Substitutions in a minibinder against ribonuclease VapC

The binder covers a patch near the C-terminus of VapC, a ribonuclease from Pseudomonadota, where an exposed strand edge lies beside short helices and loops. The 94-residue minibinder pairs its third strand with that edge, and its second and third helices flank the pairing. Every structure and binding outcome here comes from prediction, and none has been measured.

Target: MILVDTSVWINHMRASLPALNAQLEARNVLCHEMVIGELACGNLAARDTALRDLIALPVAATVRPKDLLQLIEGRRLMGRGIRYVDANLLGSTLAREGTTLWTHDKRLQDIAIELGIAHLEGEGV

Starting binder: SAAEERRRFMDEAAERARENLPGVLVVLDDDADPPVVNVFVPNDDDEETRAAVRRVAHEILRLRRERGIKGVTLVVRGSREYAELARELAEAAA

Predicted complex (target, then binder):
Amino acid sequence: MILVDTSVWINHMRASLPALNAQLEARNVLCHEMVIGELACGNLAARDTALRDLIALPVAATVRPKDLLQLIEGRRLMGRGIRYVDANLLGSTLAREGTTLWTHDKRLQDIAIELGIAHLEGEGV
Amino acid sequence: SAAEERRRFMDEAAERARENLPGVLVVLDDDADPPVVNVFVPNDDDEETRAAVRRVAHEILRLRRERGIKGVTLVVRGSREYAELARELAEAAA
């Protein structure tokens, strides 16, 4: 399964990403509650439909704050320029065997590569 | 053709990963849509190894961009998935 972060969803909503559509059709996409929340705080076109579709996706379990602090210390994630939501996405991805993280954020992408959980999509024109 | 160029890129990406990452396993999935280069790393807890994996991933991504390769995904997988793959390969060889 592929956990898709906020940056990829935003880009998809601006201009449909064929690779994300392919993964959605293949039922390979996980959503995260914090990602839904970040998108909901923004300006969503067709808001009710967009939120309904996101909520209908399989949802990755969020990481409790105590467990997330253990991850941050154990994997030395501090000072890497990532947010609390980013660290939670990493933890949620690590907690689910065979799951990878797809992000357009360079700092988060580098960490996902280092942790062996990176989905590095080749959509570029 | 674009399919031939993608296949050549996938083969070269695998070669670069194997040359630079000791013990790595690479699985090329031509049947996926898009096709996938899967890089399985045996150790994801050592800082030198993590830095090497990041560097090789960036080199492969640069090569993909420079050659205009479209529709090939790179996936990096860690020691847990590596161990599963290694066991499956050992069973198939028995």
């Amino acid at each position: 399964m592929i956990l898709v972060d906020t940056s990829v969803w935003i880009n998809h909503m601006r201009a449909s990403l064929p690779a994300l559509n392919a993964q959605l059709e293949a039922r390979n996409v996980l959503c995260h509650e914090m990602v839904i929340g970040e998108l909901a705080c923004g300006n969503l076109a067709a808001r009710d439909t967009a939120l309904r579709d996101l909520i209908a996706l399989p949802v990755a379990a969020t990481v409790r704050p105590k467990d997330l602090l253990q991850l941050i210390e154990g994997r030395r994630l501090m000072g890497r320029g990532i947010r609390y939501v980013d660290a939670n996405l990493l933890g949620s991805t690590l907690a689910r065997e065979g799951t990878t993280l797809w992000t357009h954020d360079k700092r988060l992408q580098d960490i996902a590569i280092e942790l062996g959980i990176a989905h590095l999509e080749g959509e570029g024109v | 053709s674009a399919a031939e160029e993608r296949r050549r890129f996938m083969d070269e990406a695998a070669e670069r990963a194997r040359e630079n990452l000791p013990g790595v396993l690479v699985v090329l999935d031509d049947d996926a849509d898009p096709p996938v280069v899967n890089v399985f790393v045996p150790n994801d807890d050592d800082e030198e190894t993590r830095a090497a994996v990041r560097r090789v991933a960036h080199e492969i991504l640069r090569l993909r961009r420079e050659r205009g390769i479209k529709g090939v995904t790179l996936v990096v997988r860690g020691s847990r998935e590596y161990a599963e793959l290694a066991r499956e390969l050992a069973e198939a060889a028995a």

Each mutant is compared with the parent sequence, meaning the best design so far. Residues belong to the binder unless marked as the target's.

1. If we introduce lysine in place of Arg50 and histidine in place of Val72, we see much looser predicted binding. Arg50, in helix 2, rests against target Glu114, while loop residue Val72 grazes target Gly122. The mutant has no reliable docked structure, and either substitution could be responsible.

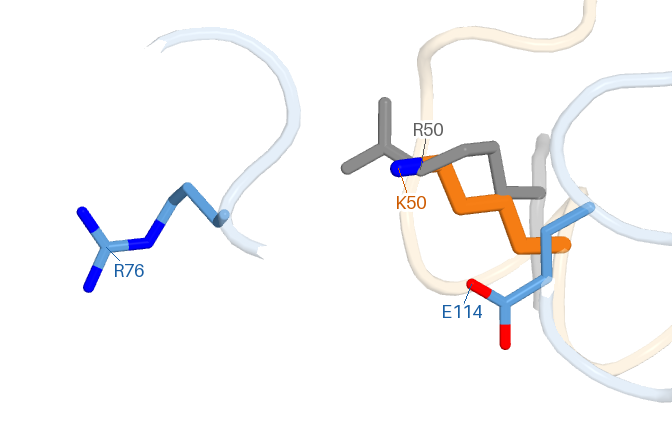
Lysine in place of Arg50 near target Arg76 and Glu114, with the old side chain gray, the new orange and target residues blue. Only one of the repeated predictions is pictured each time, with dashes for its possible hydrogen bonds; the text counts only contacts that most of the models share.

2. Tyrosine in place of Arg80 is predicted to weaken binding. From helix 3, arginine hydrogen-bonds to the backbone of target Leu94 and lies against target Glu97. Tyrosine hydrogen-bonds to that glutamate instead, but losing the backbone bond and the positive charge probably costs more.

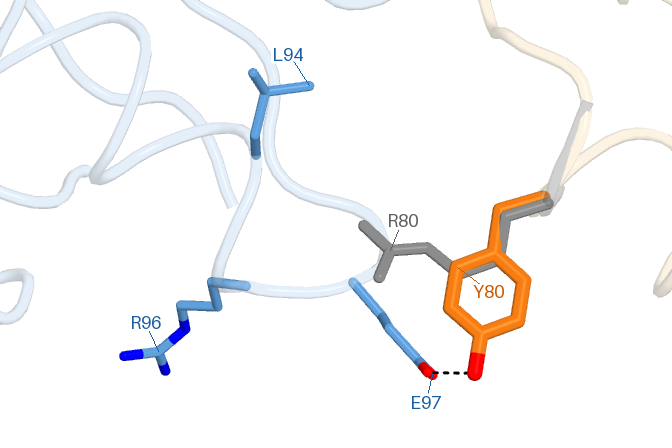
Tyrosine in place of Arg80, with target Leu94, Arg96 and Glu97.

3. Given aspartate in place of Glu47 and proline in place of Arg64, we would expect greatly diminished binding. No dependable complex emerges. Glu47 only brushes target Arg76, whereas Arg64 hydrogen-bonds to the backbone of target Leu120 and Glu121. Proline cannot make those bonds and may distort helix 2, making it the likelier cause.

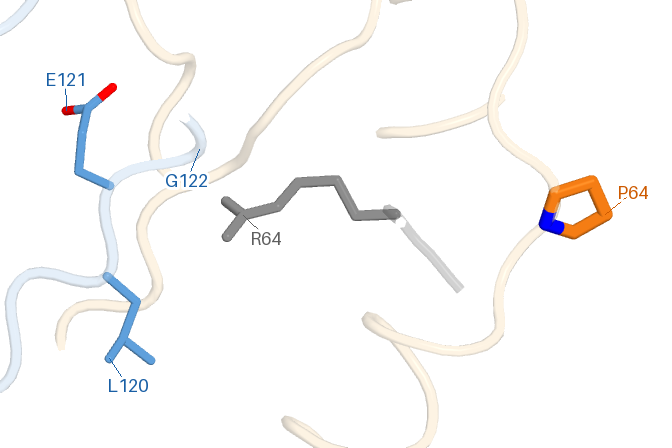
Proline in place of Arg64, overlaid on the parent's pose, with target Leu120, Glu121 and Gly122.

4. With glutamate in place of Arg80 and tyrosine in place of Glu84, the binder is predicted to bind far less strongly. Its placement becomes uncertain. Tyrosine removes a negative charge near target Glu97, but glutamate adds another there and cannot donate arginine's backbone hydrogen bond, which may explain the loss.

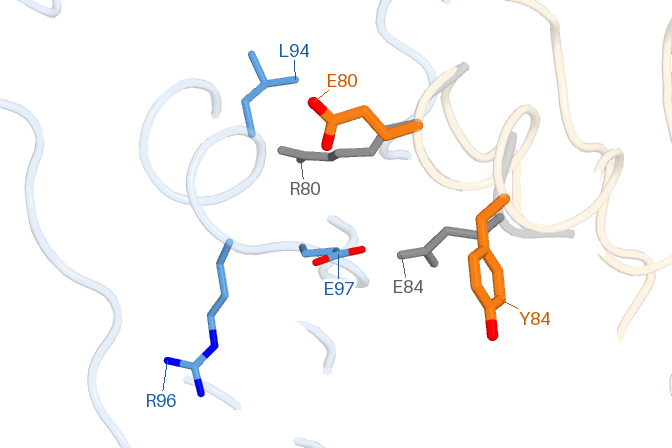
Glutamate in place of Arg80 and tyrosine in place of Glu84, with target Leu94, Arg96 and Glu97.

5. With valine in place of Leu61 and aspartate in place of Glu84, predicted binding is compromised. Position 61, in helix 2, still touches target Leu120, and position 84 still holds a like charge near target Glu97. The contacts offer no clear explanation, though the shorter valine may pack less snugly.

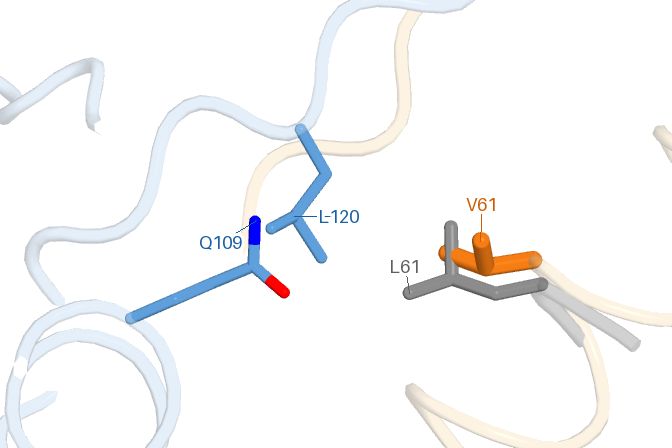
Valine in place of Leu61, with target Gln109 and Leu120.

6. If we introduce methionine in place of Leu74 and leucine in place of Arg80, modelled binding becomes much looser. Methionine preserves strand 3's backbone pairing and packing with target Leu120. Leu80 loses steady contact with the target, suggesting that a nonpolar side chain suits this polar site poorly, though methionine may contribute.

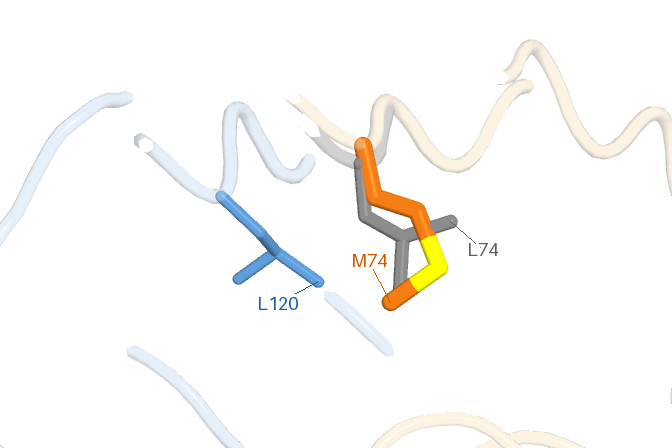
Methionine in place of Leu74, with target Leu120.

7. Alanine in place of Arg54, together with valine in place of Leu74, weakens predicted binding. Arg54, in helix 2, lies against target Asp110 and forms a salt bridge with target Glu114, whereas alanine merely skims target Ile113. Val74 keeps its contacts with target Leu120, so the lost charge pairing is the more apparent cost.

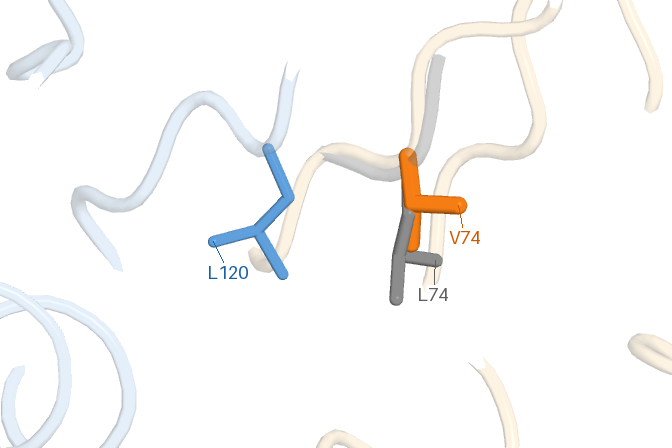
Valine in place of Leu74, with target Leu120.

8. Given aspartate in place of Glu81, the model expects improved binding. Both side chains hydrogen-bond from helix 3 to the backbone of target Gly98. Arg77 now bonds there too, and Arg80 gains bonds to the backbone of target Thr93 and Arg96. The shorter acid may let these arginines settle closer. This mutant becomes the parent sequence.

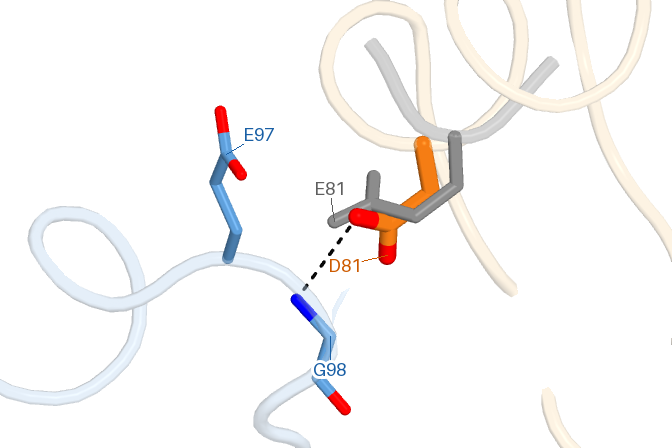
Aspartate in place of Glu81, with target Glu97 and Gly98.

9. With methionine in place of Leu74 and leucine in place of Val76, the binder is expected to bind less strongly. Strand pairing survives, Leu76 adds packing against target Gly116 and Ala118, and Asp45 gains a salt bridge to target Arg75. However, Arg80 loses its bonds to the backbone of target Thr93, Arg96 and Thr99, perhaps because the altered strand shifts the binder.

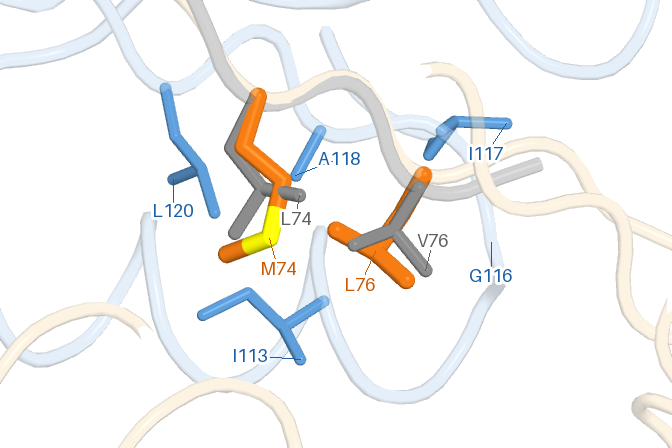
Leucine in place of Val76 and methionine in place of Leu74, with target Ile113, Gly116, Ile117, Ala118 and Leu120.

10. With leucine in place of Ala57 and glutamate in place of Ile69, predicted binding is severely compromised. No convincing binding mode remains. Ala57, in helix 2, sits against target Ile113, where leucine may not fit. Loop residue Ile69 has no regular target contact, but a charge there could disturb the binder's fold.

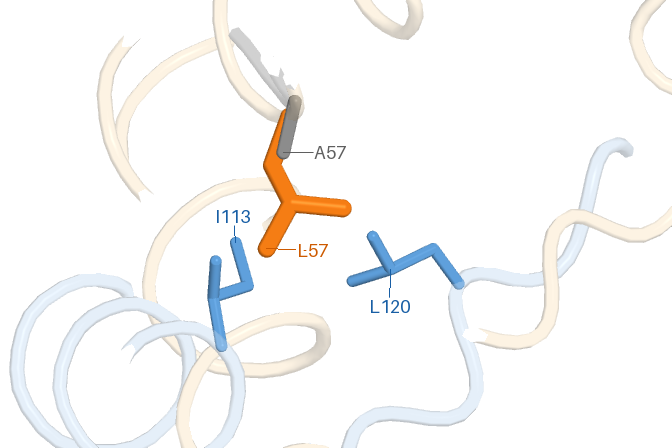
Leucine in place of Ala57, overlaid on the parent's pose, with target Ile113 and Leu120.

11. If we introduce tyrosines in place of Thr73 and Val76, we see far looser computed binding. Tyr73 gives up threonine's hydrogen bond to target Glu121 and reaches target Ala19, while Tyr76 keeps the strand pairing and meets target Leu120. Arg64 and Asp81 lose their bonds to target Leu120 and Gly98, respectively, suggesting that the rings displace the flanking helices.

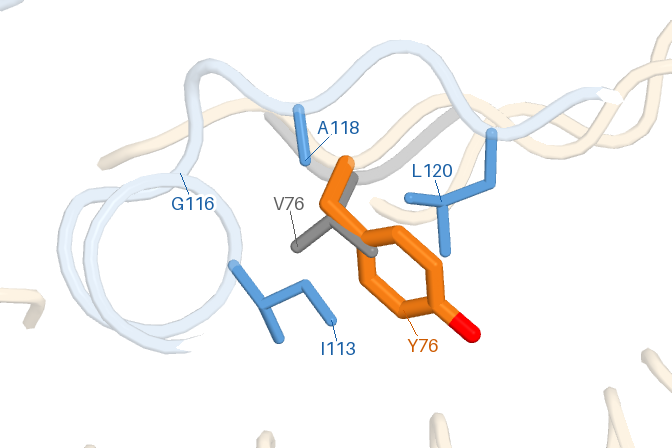
Tyrosine in place of Val76, with target Ile113, Gly116, Ala118 and Leu120.

12. Threonine in place of Val72, with leucine in place of Val75, sharply weakens predicted binding. The binder cannot be placed reliably. Val72 lightly touches target Gly122, and Val75 does the same with target Thr100, Ala118 and His119. Such slight contacts explain little, though leucine favors strands less than valine does.

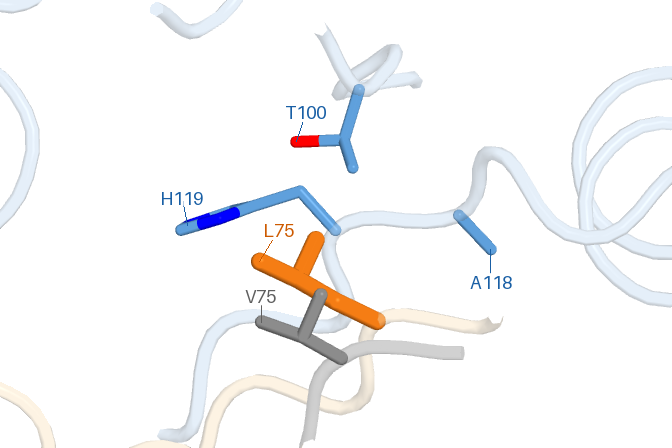
Leucine in place of Val75, overlaid on the parent's pose, with target Thr100, Ala118 and His119.

13. Given alanine in place of Leu61 and leucine in place of Arg77, we would expect greatly diminished binding. There is no trustworthy complex to inspect. Alanine offers much less surface to target Leu120, and leucine cannot make arginine's hydrogen bond from strand 3 to target Gly98. Either could matter.

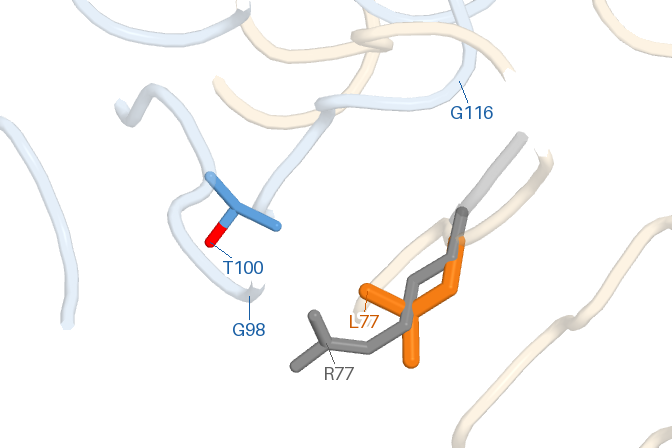
Leucine in place of Arg77, overlaid on the parent's pose, with target Gly98, Thr100 and Gly116.

14. With alanine in place of Arg62 and aspartate in place of Thr73, the binder is predicted to bind more strongly. Position 62 has no steady target contact either way. Asp73 trades threonine's hydrogen bond with target Glu121 for bonds to target His119 and the target's Gly122 backbone. Lys70 and Gly71 now engage target Glu123, and Val75 packs against target His119. This longer interface points to aspartate, though it is not tested alone. Both substitutions carry forward.

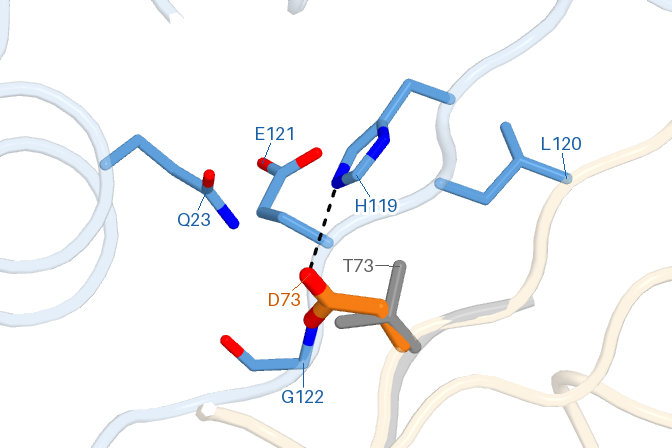
Aspartate in place of Thr73, with target Gln23, His119, Leu120, Glu121 and Gly122.

15. With aspartate in place of Asn38 and lysine in place of Leu85, predicted binding is improved. Neither position, in strand 2 and helix 3 respectively, makes lasting contact with the target before or after. Any benefit is presumably indirect, perhaps through the binder's fold. This becomes the parent sequence.

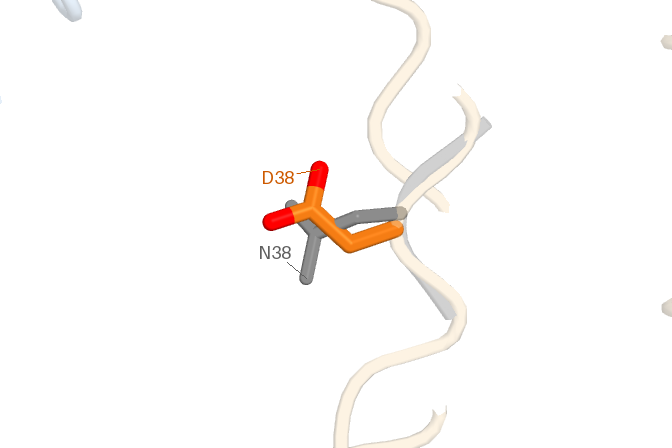
Aspartate in place of Asn38, with no target residue close enough to draw.

16. If we introduce lysine in place of Arg50, predicted binding holds about steady. Lysine keeps both the positive charge and the packing against target Glu114, and the parent sequence is retained. This suggests that His72 was the main problem in mutant 1, although the parent differed.

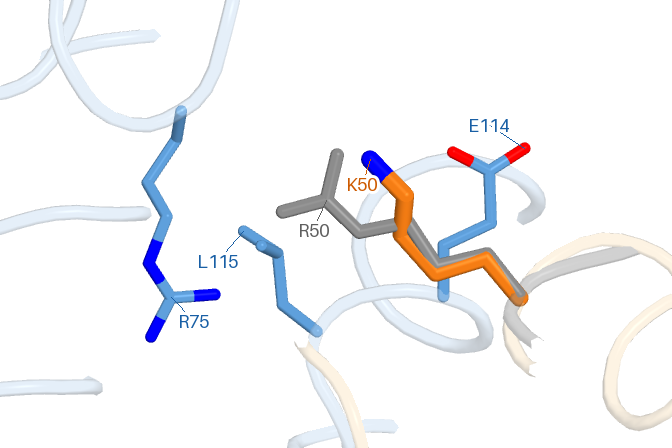
Lysine in place of Arg50, with target Arg75, Glu114 and Leu115.

The best design is mutant 15, carrying Asp38, Ala62, Asp73, Asp81 and Lys85. It is predicted to bind far better than the starting binder, with a confidently modelled interface.

Final binder: SAAEERRRFMDEAAERARENLPGVLVVLDDDADPPVVDVFVPNDDDEETRAAVRRVAHEILALRRERGIKGVDLVVRGSRDYAEKARELAEAAA

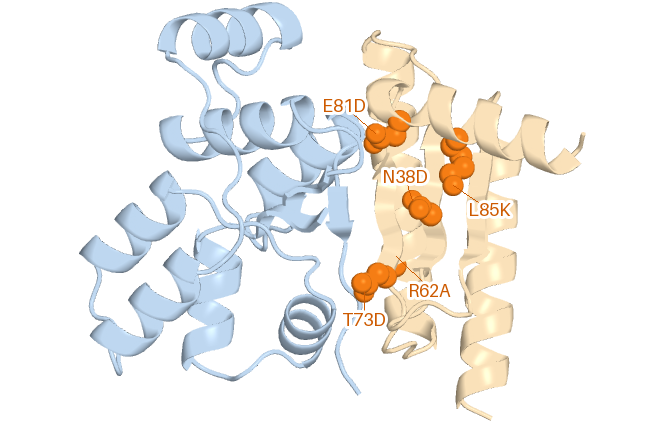
The final complex, with the target pale blue, the binder pale orange and substituted side chains as orange spheres.

The predictions favor a binder whose Leu74, Val76 and Gly78 pair backbones with target residues 116 to 120, with Asp73 bonding to target His119 and the preceding loop following the target's tail. Helix 2 offers small Ala57 to target Ile113, hydrophobic Leu61 to target Leu120 and Arg64 to the nearby backbone. Arg54 and His58 meet the target's acidic Glu114 and Asp110, while position 50 accepts arginine or lysine. Around target residues 93 to 99, the predictions favor Arg77, Arg80 and the short acid Asp81 bonding to exposed backbone.

They disfavor replacing Arg80. Judging from combined substitutions, also avoid bulkier side chains at 57, 72, 73, 75 and 76, smaller ones at 61, replacements for Leu74, proline at 64, and loss of the arginines at 54 and 77.